The binder covers a patch of the Eubacteriales DUF503 domain-containing protein made of strands, neighbouring loops and part of a helix. The surface mixes acidic side chains with greasy ones and includes a tryptophan. All structures and outcomes here are computed predictions, and none comes from an assay.

The target sequence: MYIQAVKLTFKAEWVSSLKEKRMIVKGLISKASNKFNIAVAEVENQDIHTLITIGFCCISNSAVLCNSICDKVTDFLENNTDALLIETIREDDRLCESEF

The starting minibinder: NNEISLEQLTPKVIERLIRKARKLAKRLAHADEETRELVRELLAKVDRLEKFAEEGDEEKTLEVFYEIMDLMKDLHIRLHAMEAAAAAQ

The binder meets the target with its N-terminal loop and its first and third helices. Each trial makes several swaps in the binder together and is compared with the incumbent, the best design so far.

## Trial 1: Along the first helix

What happens with Val13Tyr, Arg19Ser and Lys20Glu? The design ranks far lower, and no reliable pose emerges. In the incumbent, Val13 rests on target Ile86, Arg19 pairs with target Glu78, and Lys20 hydrogen-bonds to the target backbone at Glu78 and Thr81. Removing positive charge and adding an acid probably suits this acidic patch poorly, though tyrosine's bulk may also matter.

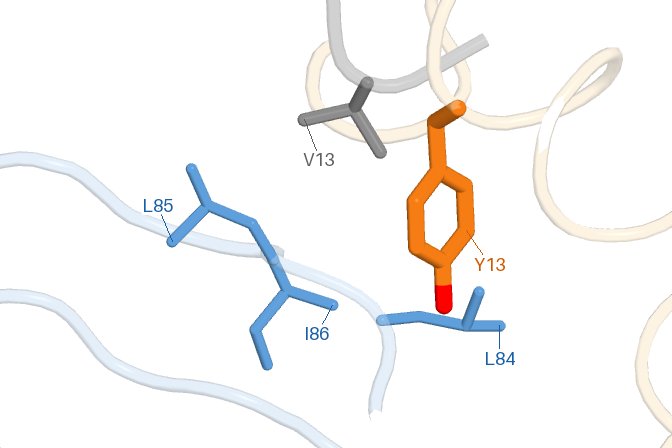
Val13Tyr near target Leu84, Leu85 and Ile86, with the old side chain gray, the new one orange and target residues blue, as in all close-ups. These views use one predicted model apiece and draw its polar contacts as dashes; the description keeps to bonds found in a majority of the models.

## Trial 2: A leucine and two rings

How do Arg16Leu, Met69Tyr and His76Phe fare? They bring a predicted loss. Leucine still touches target Glu78 and Leu85 but cannot form arginine's salt bridge. Both rings keep their predecessors' partners, and Tyr69 adds a hydrogen bond to target Glu13. Binder Lys20 picks up a bridge to Glu78, while Ile4 and Phe65 lose their target contacts.

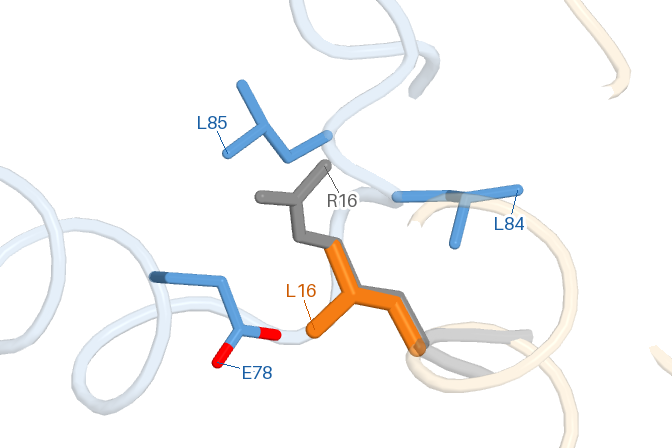
Arg16Leu beside target Glu78, Leu84 and Leu85.

## Trial 3: Two phenylalanines and a serine

Where do Ile4Phe, Met69Phe and Ile77Ser land? They rank lower. Phe4 adds target Ile86 to its contact with Lys11, and Ser77, like isoleucine, only grazes target Trp14. Phe69 keeps methionine's partners, but binder Phe65 again leaves target Leu84, suggesting that a ring at 69 crowds its neighbour.

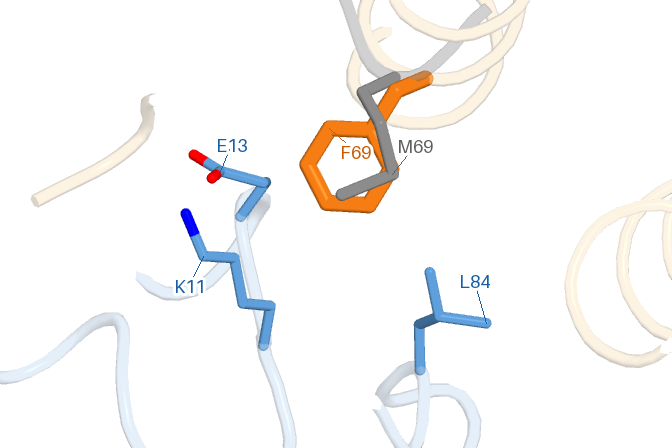
Met69Phe with target Lys11, Glu13 and Leu84.

## Trial 4: Amide side chains

What about Gln8Asn, Arg19Gln and Ile77Gln? The ranking is essentially unchanged, so the incumbent stays. Asn8 only brushes target Glu87, Gln77 settles against target Trp14, and Gln19 gives up the salt bridge to target Glu78. That bridge may be dispensable, unless the new packing offsets its loss.

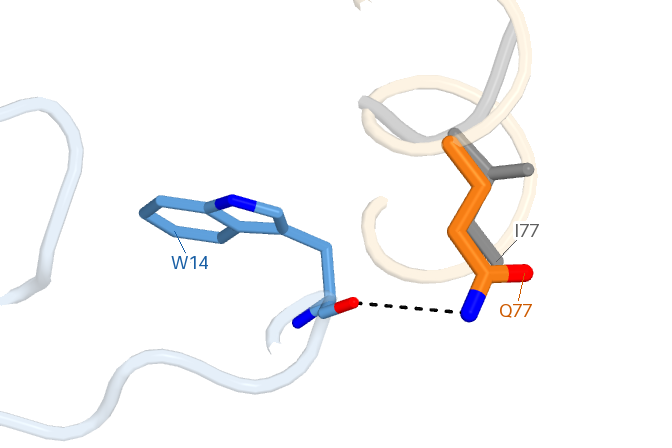
Ile77Gln next to target Trp14.

## Trial 5: Both contact helices

How does the binder take Val13Ser, Leu17Met and His80Phe? The result is a predicted loss. Small, polar serine loses valine's hold on target Ile86. Met17 still reaches target Leu84, but binder Met69 no longer does. Phe80 lies against target Trp14 without histidine's hydrogen bond, so either weaker packing or that missing bond could contribute.

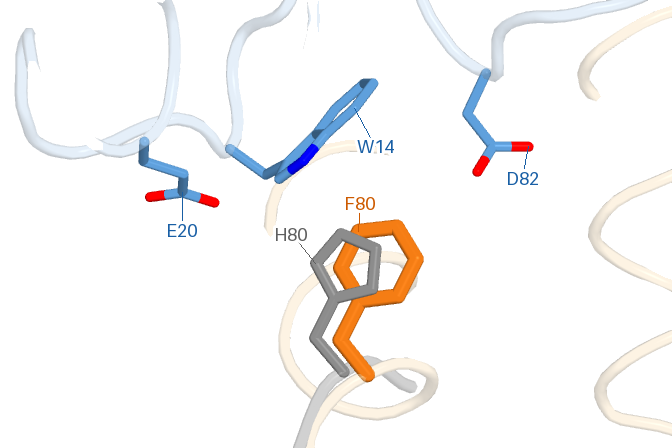
His80Phe with target Trp14, Glu20 and Asp82.

## Trial 6: An acid near the N-terminus

What comes of Asn2Asp, Met69Ile and Ile77Ala? This variant ranks lower. Asp2 gains a salt bridge to target Lys11 but sits close to the like charge of target Glu13. Ile69, shorter and branched, loses target Lys11 and Leu84, and Ala77 falls short of target Trp14. Lys20 also replaces Arg16 in the binder's bridging to target Glu78. The lost packing and repulsion plausibly outweigh the new pairings.

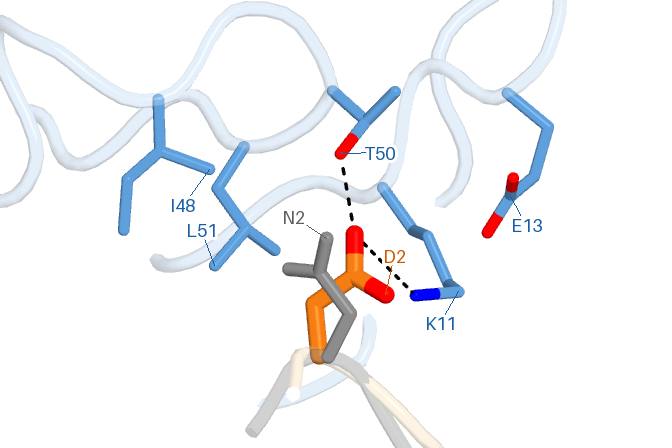
Asn2Asp among target Lys11, Glu13, Thr50 and Leu51.

## Trial 7: A base near the N-terminus

And Asn2Lys with Leu17Phe and Met72Glu? These give a predicted loss. Lys2 keeps the backbone hydrogen bond to target Lys11 but drops the bond to target Thr50. Phe17 packs on target Leu84 while binder Met69 loses it, perhaps displaced by the ring. Position 72 has no lasting target contact before or after.

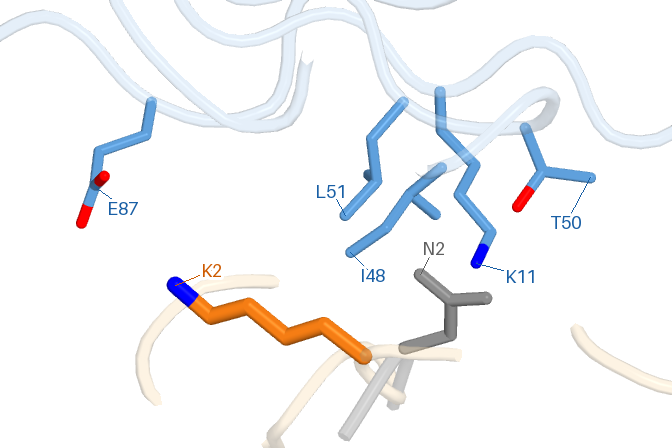
Asn2Lys near target Lys11, Thr50 and Leu51.

## Trial 8: Positions 13, 20 and 76

What follows from Val13Tyr, Lys20Leu and His76Asn? The predicted loss is large, with no dependable pose to inspect. Leucine cannot donate lysine's hydrogen bonds to the target backbone, and asparagine offers less surface where His76 met target Trp14 and Asp82. Both Val13Tyr and the removal of Lys20 recur from trial 1, so their effects remain entangled.

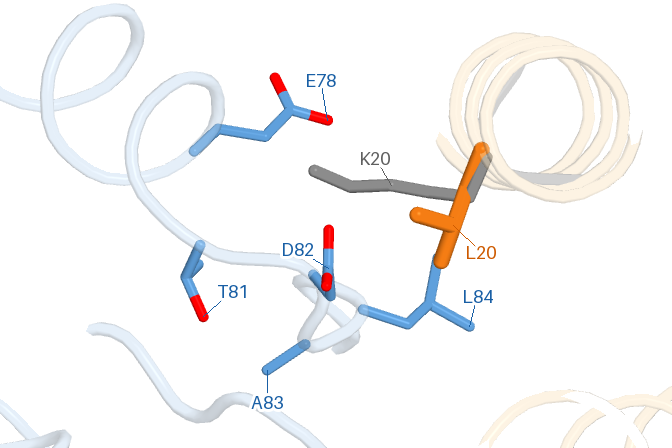
Lys20Leu, laid onto the earlier design's pose, near target Glu78, Thr81 and Asp82.

## Trial 9: Along the third helix

How do Met69Asn, Lys73Ile and His80Trp turn out? They rank far lower. Asn69 hydrogen-bonds to target Glu13 but abandons methionine's packing there and on target Lys11 and Leu84. Ile73 extends to target Trp14, and Trp80 reaches target Glu20 while losing the hydrogen bond to Trp14. Added contact at the edge apparently cannot replace the packing at 69.

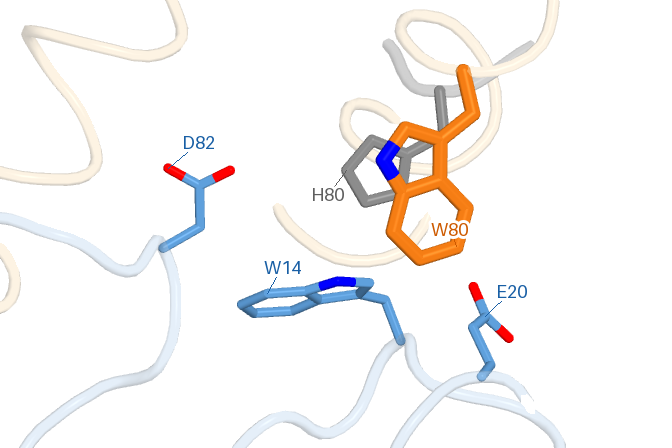
His80Trp with target Trp14, Glu20 and Asp82.

## Trial 10: Hydrophobic side chains

What do Ile4Leu, Arg16Ile and Leu17Phe deliver? The design ranks lower. Leu4 shifts from target Lys11 to Ile86. Ile16 trades target Leu85 for Leu84 and forfeits the salt bridge to Glu78, which binder Lys20 takes up. Phe17 again coincides with binder Met69 leaving Leu84, hinting at limited room there.

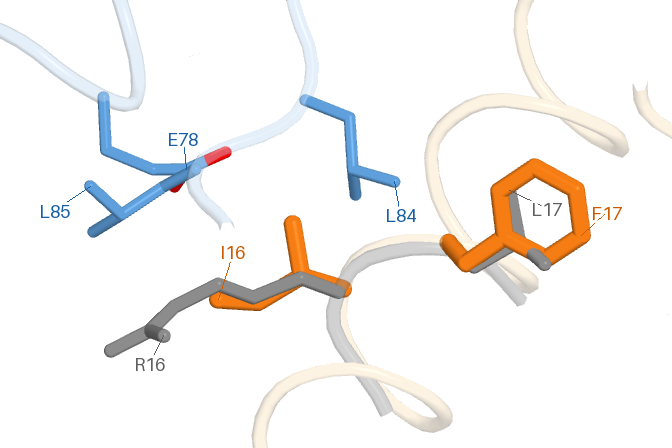
Arg16Ile and Leu17Phe beside target Glu78, Leu84 and Leu85.

## Trial 11: Positions 13, 19 and 27

Where does Val13Tyr end up alongside Arg19Asn and Arg27Lys? It ranks far lower. Tyr13 touches target Ile86, but binder Ile4 and Phe65 lose their target contacts. Lys27 preserves the salt bridge to target Asp82, and Asn19 drops the one to Glu78, which trial 4 tolerated. Tyrosine's bulk is therefore the leading suspect, though it is never tested alone.

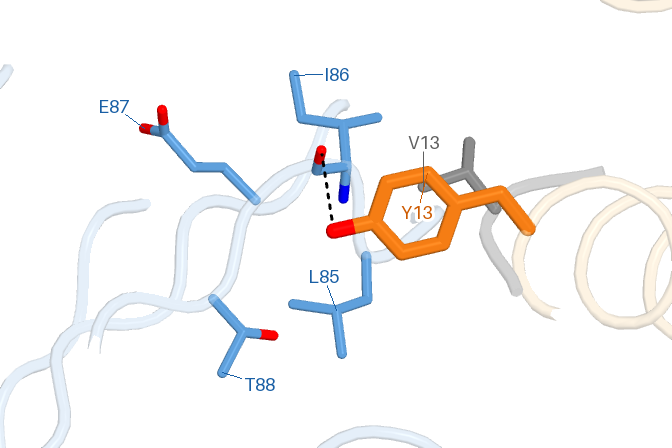
Val13Tyr near target Leu85, Ile86 and Glu87.

## Trial 12: The second and third helices

What is the effect of Lys51Gly, Glu55Ala and Ile77His? This design ranks higher and becomes the incumbent, carrying all three swaps forward. Where isoleucine only grazed target Trp14, His77 packs against it and hydrogen-bonds to its backbone. A ring that is also polar seems well matched to this loop. Binder positions 51 and 55 make no lasting target contact, but indirect effects remain possible.

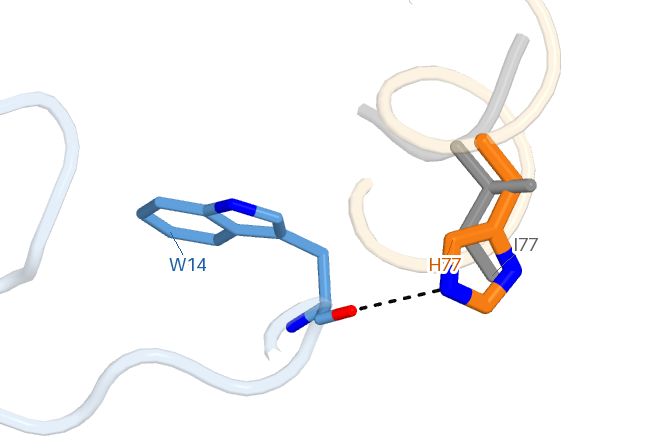
Ile77His next to target Trp14.

## Trial 13: Positions 8, 23 and 66

How do Gln8Tyr, Lys23Arg and Tyr66Asn compare? They yield a predicted gain, and all three join the incumbent. Tyr8 lies against target Ile86 and Glu87, which glutamine only skimmed. Arg23 brushes target Asn79 rather than Asp82, and position 66 stays without a steady partner. The broad ring covering the strand is the likeliest explanation.

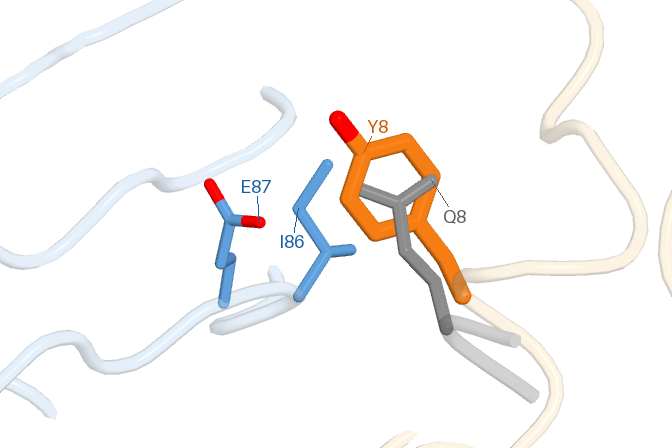
Gln8Tyr with target Ile86 and Glu87.

## Trial 14: Positions 8, 16 and 69

What happens with Tyr8Trp, Arg16Lys and Met69Asn? A large predicted loss follows. Trp8 keeps target Ile86 but loses Glu87. Lys16 retains the salt bridge to target Glu78, yet lacks the hydrogen bond that the incumbent's Arg16 now makes to the target backbone at Leu85. Asn69 again gives up target Lys11 and Leu84, so the cost may be shared.

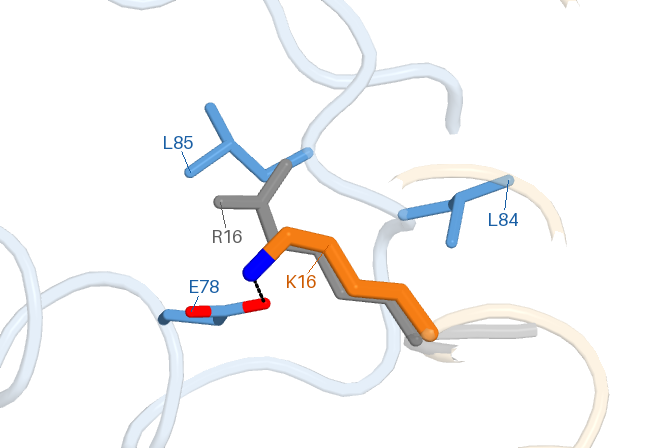
Arg16Lys beside target Glu78, Leu84 and Leu85.

## Trial 15: Positions 44, 73 and 80

What do Ala44Gly, Lys73Ala and His80Arg change? The design ranks about level, and the incumbent holds. Ala73 still touches target Glu13, now joined by binder Met72. Arg80 stays on target Trp14 and adds a salt bridge to Asp82, while position 44 remains without a partner. The extra bridge brings no net benefit in this combination.

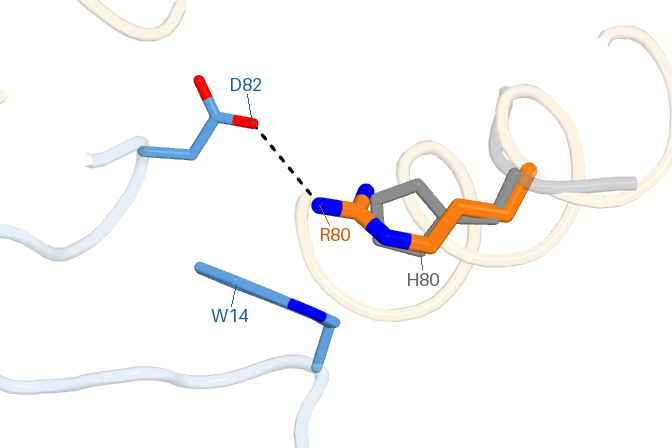
His80Arg with target Trp14 and Asp82.

## Trial 16: Positions 8, 16 and 73

How do Tyr8Phe, Arg16Lys and Lys73Tyr fare? They rank far lower. Phe8 keeps tyrosine's partners, Tyr73 adds target Trp14, and binder Arg23 and His76 gain polar contacts. However, Lys16 again misses the target backbone at Leu85, and binder Asn2 and Ile4 come off target Lys11. Arginine's branched tip may do a job that lysine cannot, although these changes do not clearly explain so large a drop.

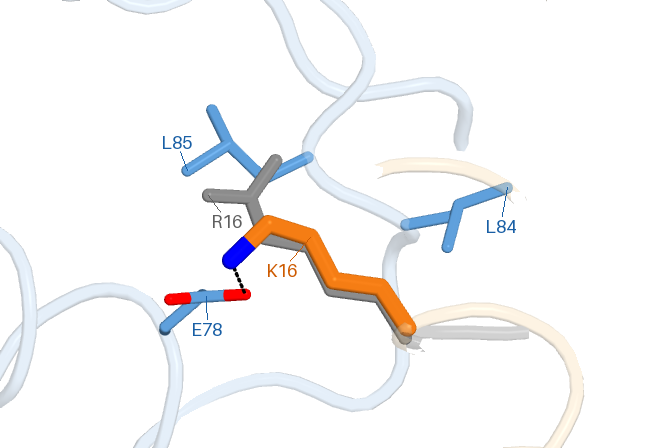
Arg16Lys near target Glu78, Leu84 and Leu85.

## The resulting design

The best design comes from trial 13. It ranks higher than the start, has a confidently predicted interface, and carries Gln8Tyr, Lys23Arg, Lys51Gly, Glu55Ala, Tyr66Asn and Ile77His.

Its sequence: NNEISLEYLTPKVIERLIRKARRLAKRLAHADEETRELVRELLAKVDRLEGFAEAGDEEKTLEVFNEIMDLMKDLHHRLHAMEAAAAAQ

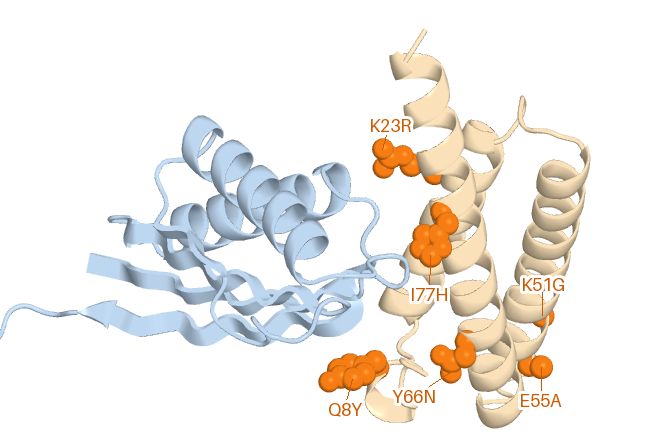
The final complex, with the target pale blue, the binder pale orange and the side chains that differ from the start as orange spheres.

## What this target wants

With every swap made in company, these preferences are inferences. On the target's Leu84 to Ile86 strand, the predictions favor modestly sized hydrophobic groups: binder Val13, Leu17 and flexible Met69, supported by Phe65. Tyr8 extends that cover to target Glu87, while binder Asn2 and Ile4 rest on target Lys11.

Facing target Glu78 and Asp82, they favor positive side chains, especially those that also hydrogen-bond to the backbone, as binder Arg16 and Lys20 do. Binder Arg27 pairs with Asp82, and Arg19 appears more negotiable. Around target Trp14, they favor binder histidines at 76 and 77, with histidine or arginine at 80.

The predictions argue against tyrosine at binder position 13, rings at 17 or 69, and short side chains at 69. They also disfavor replacing Lys20 or Arg16, even when the latter becomes a lysine that keeps its charge.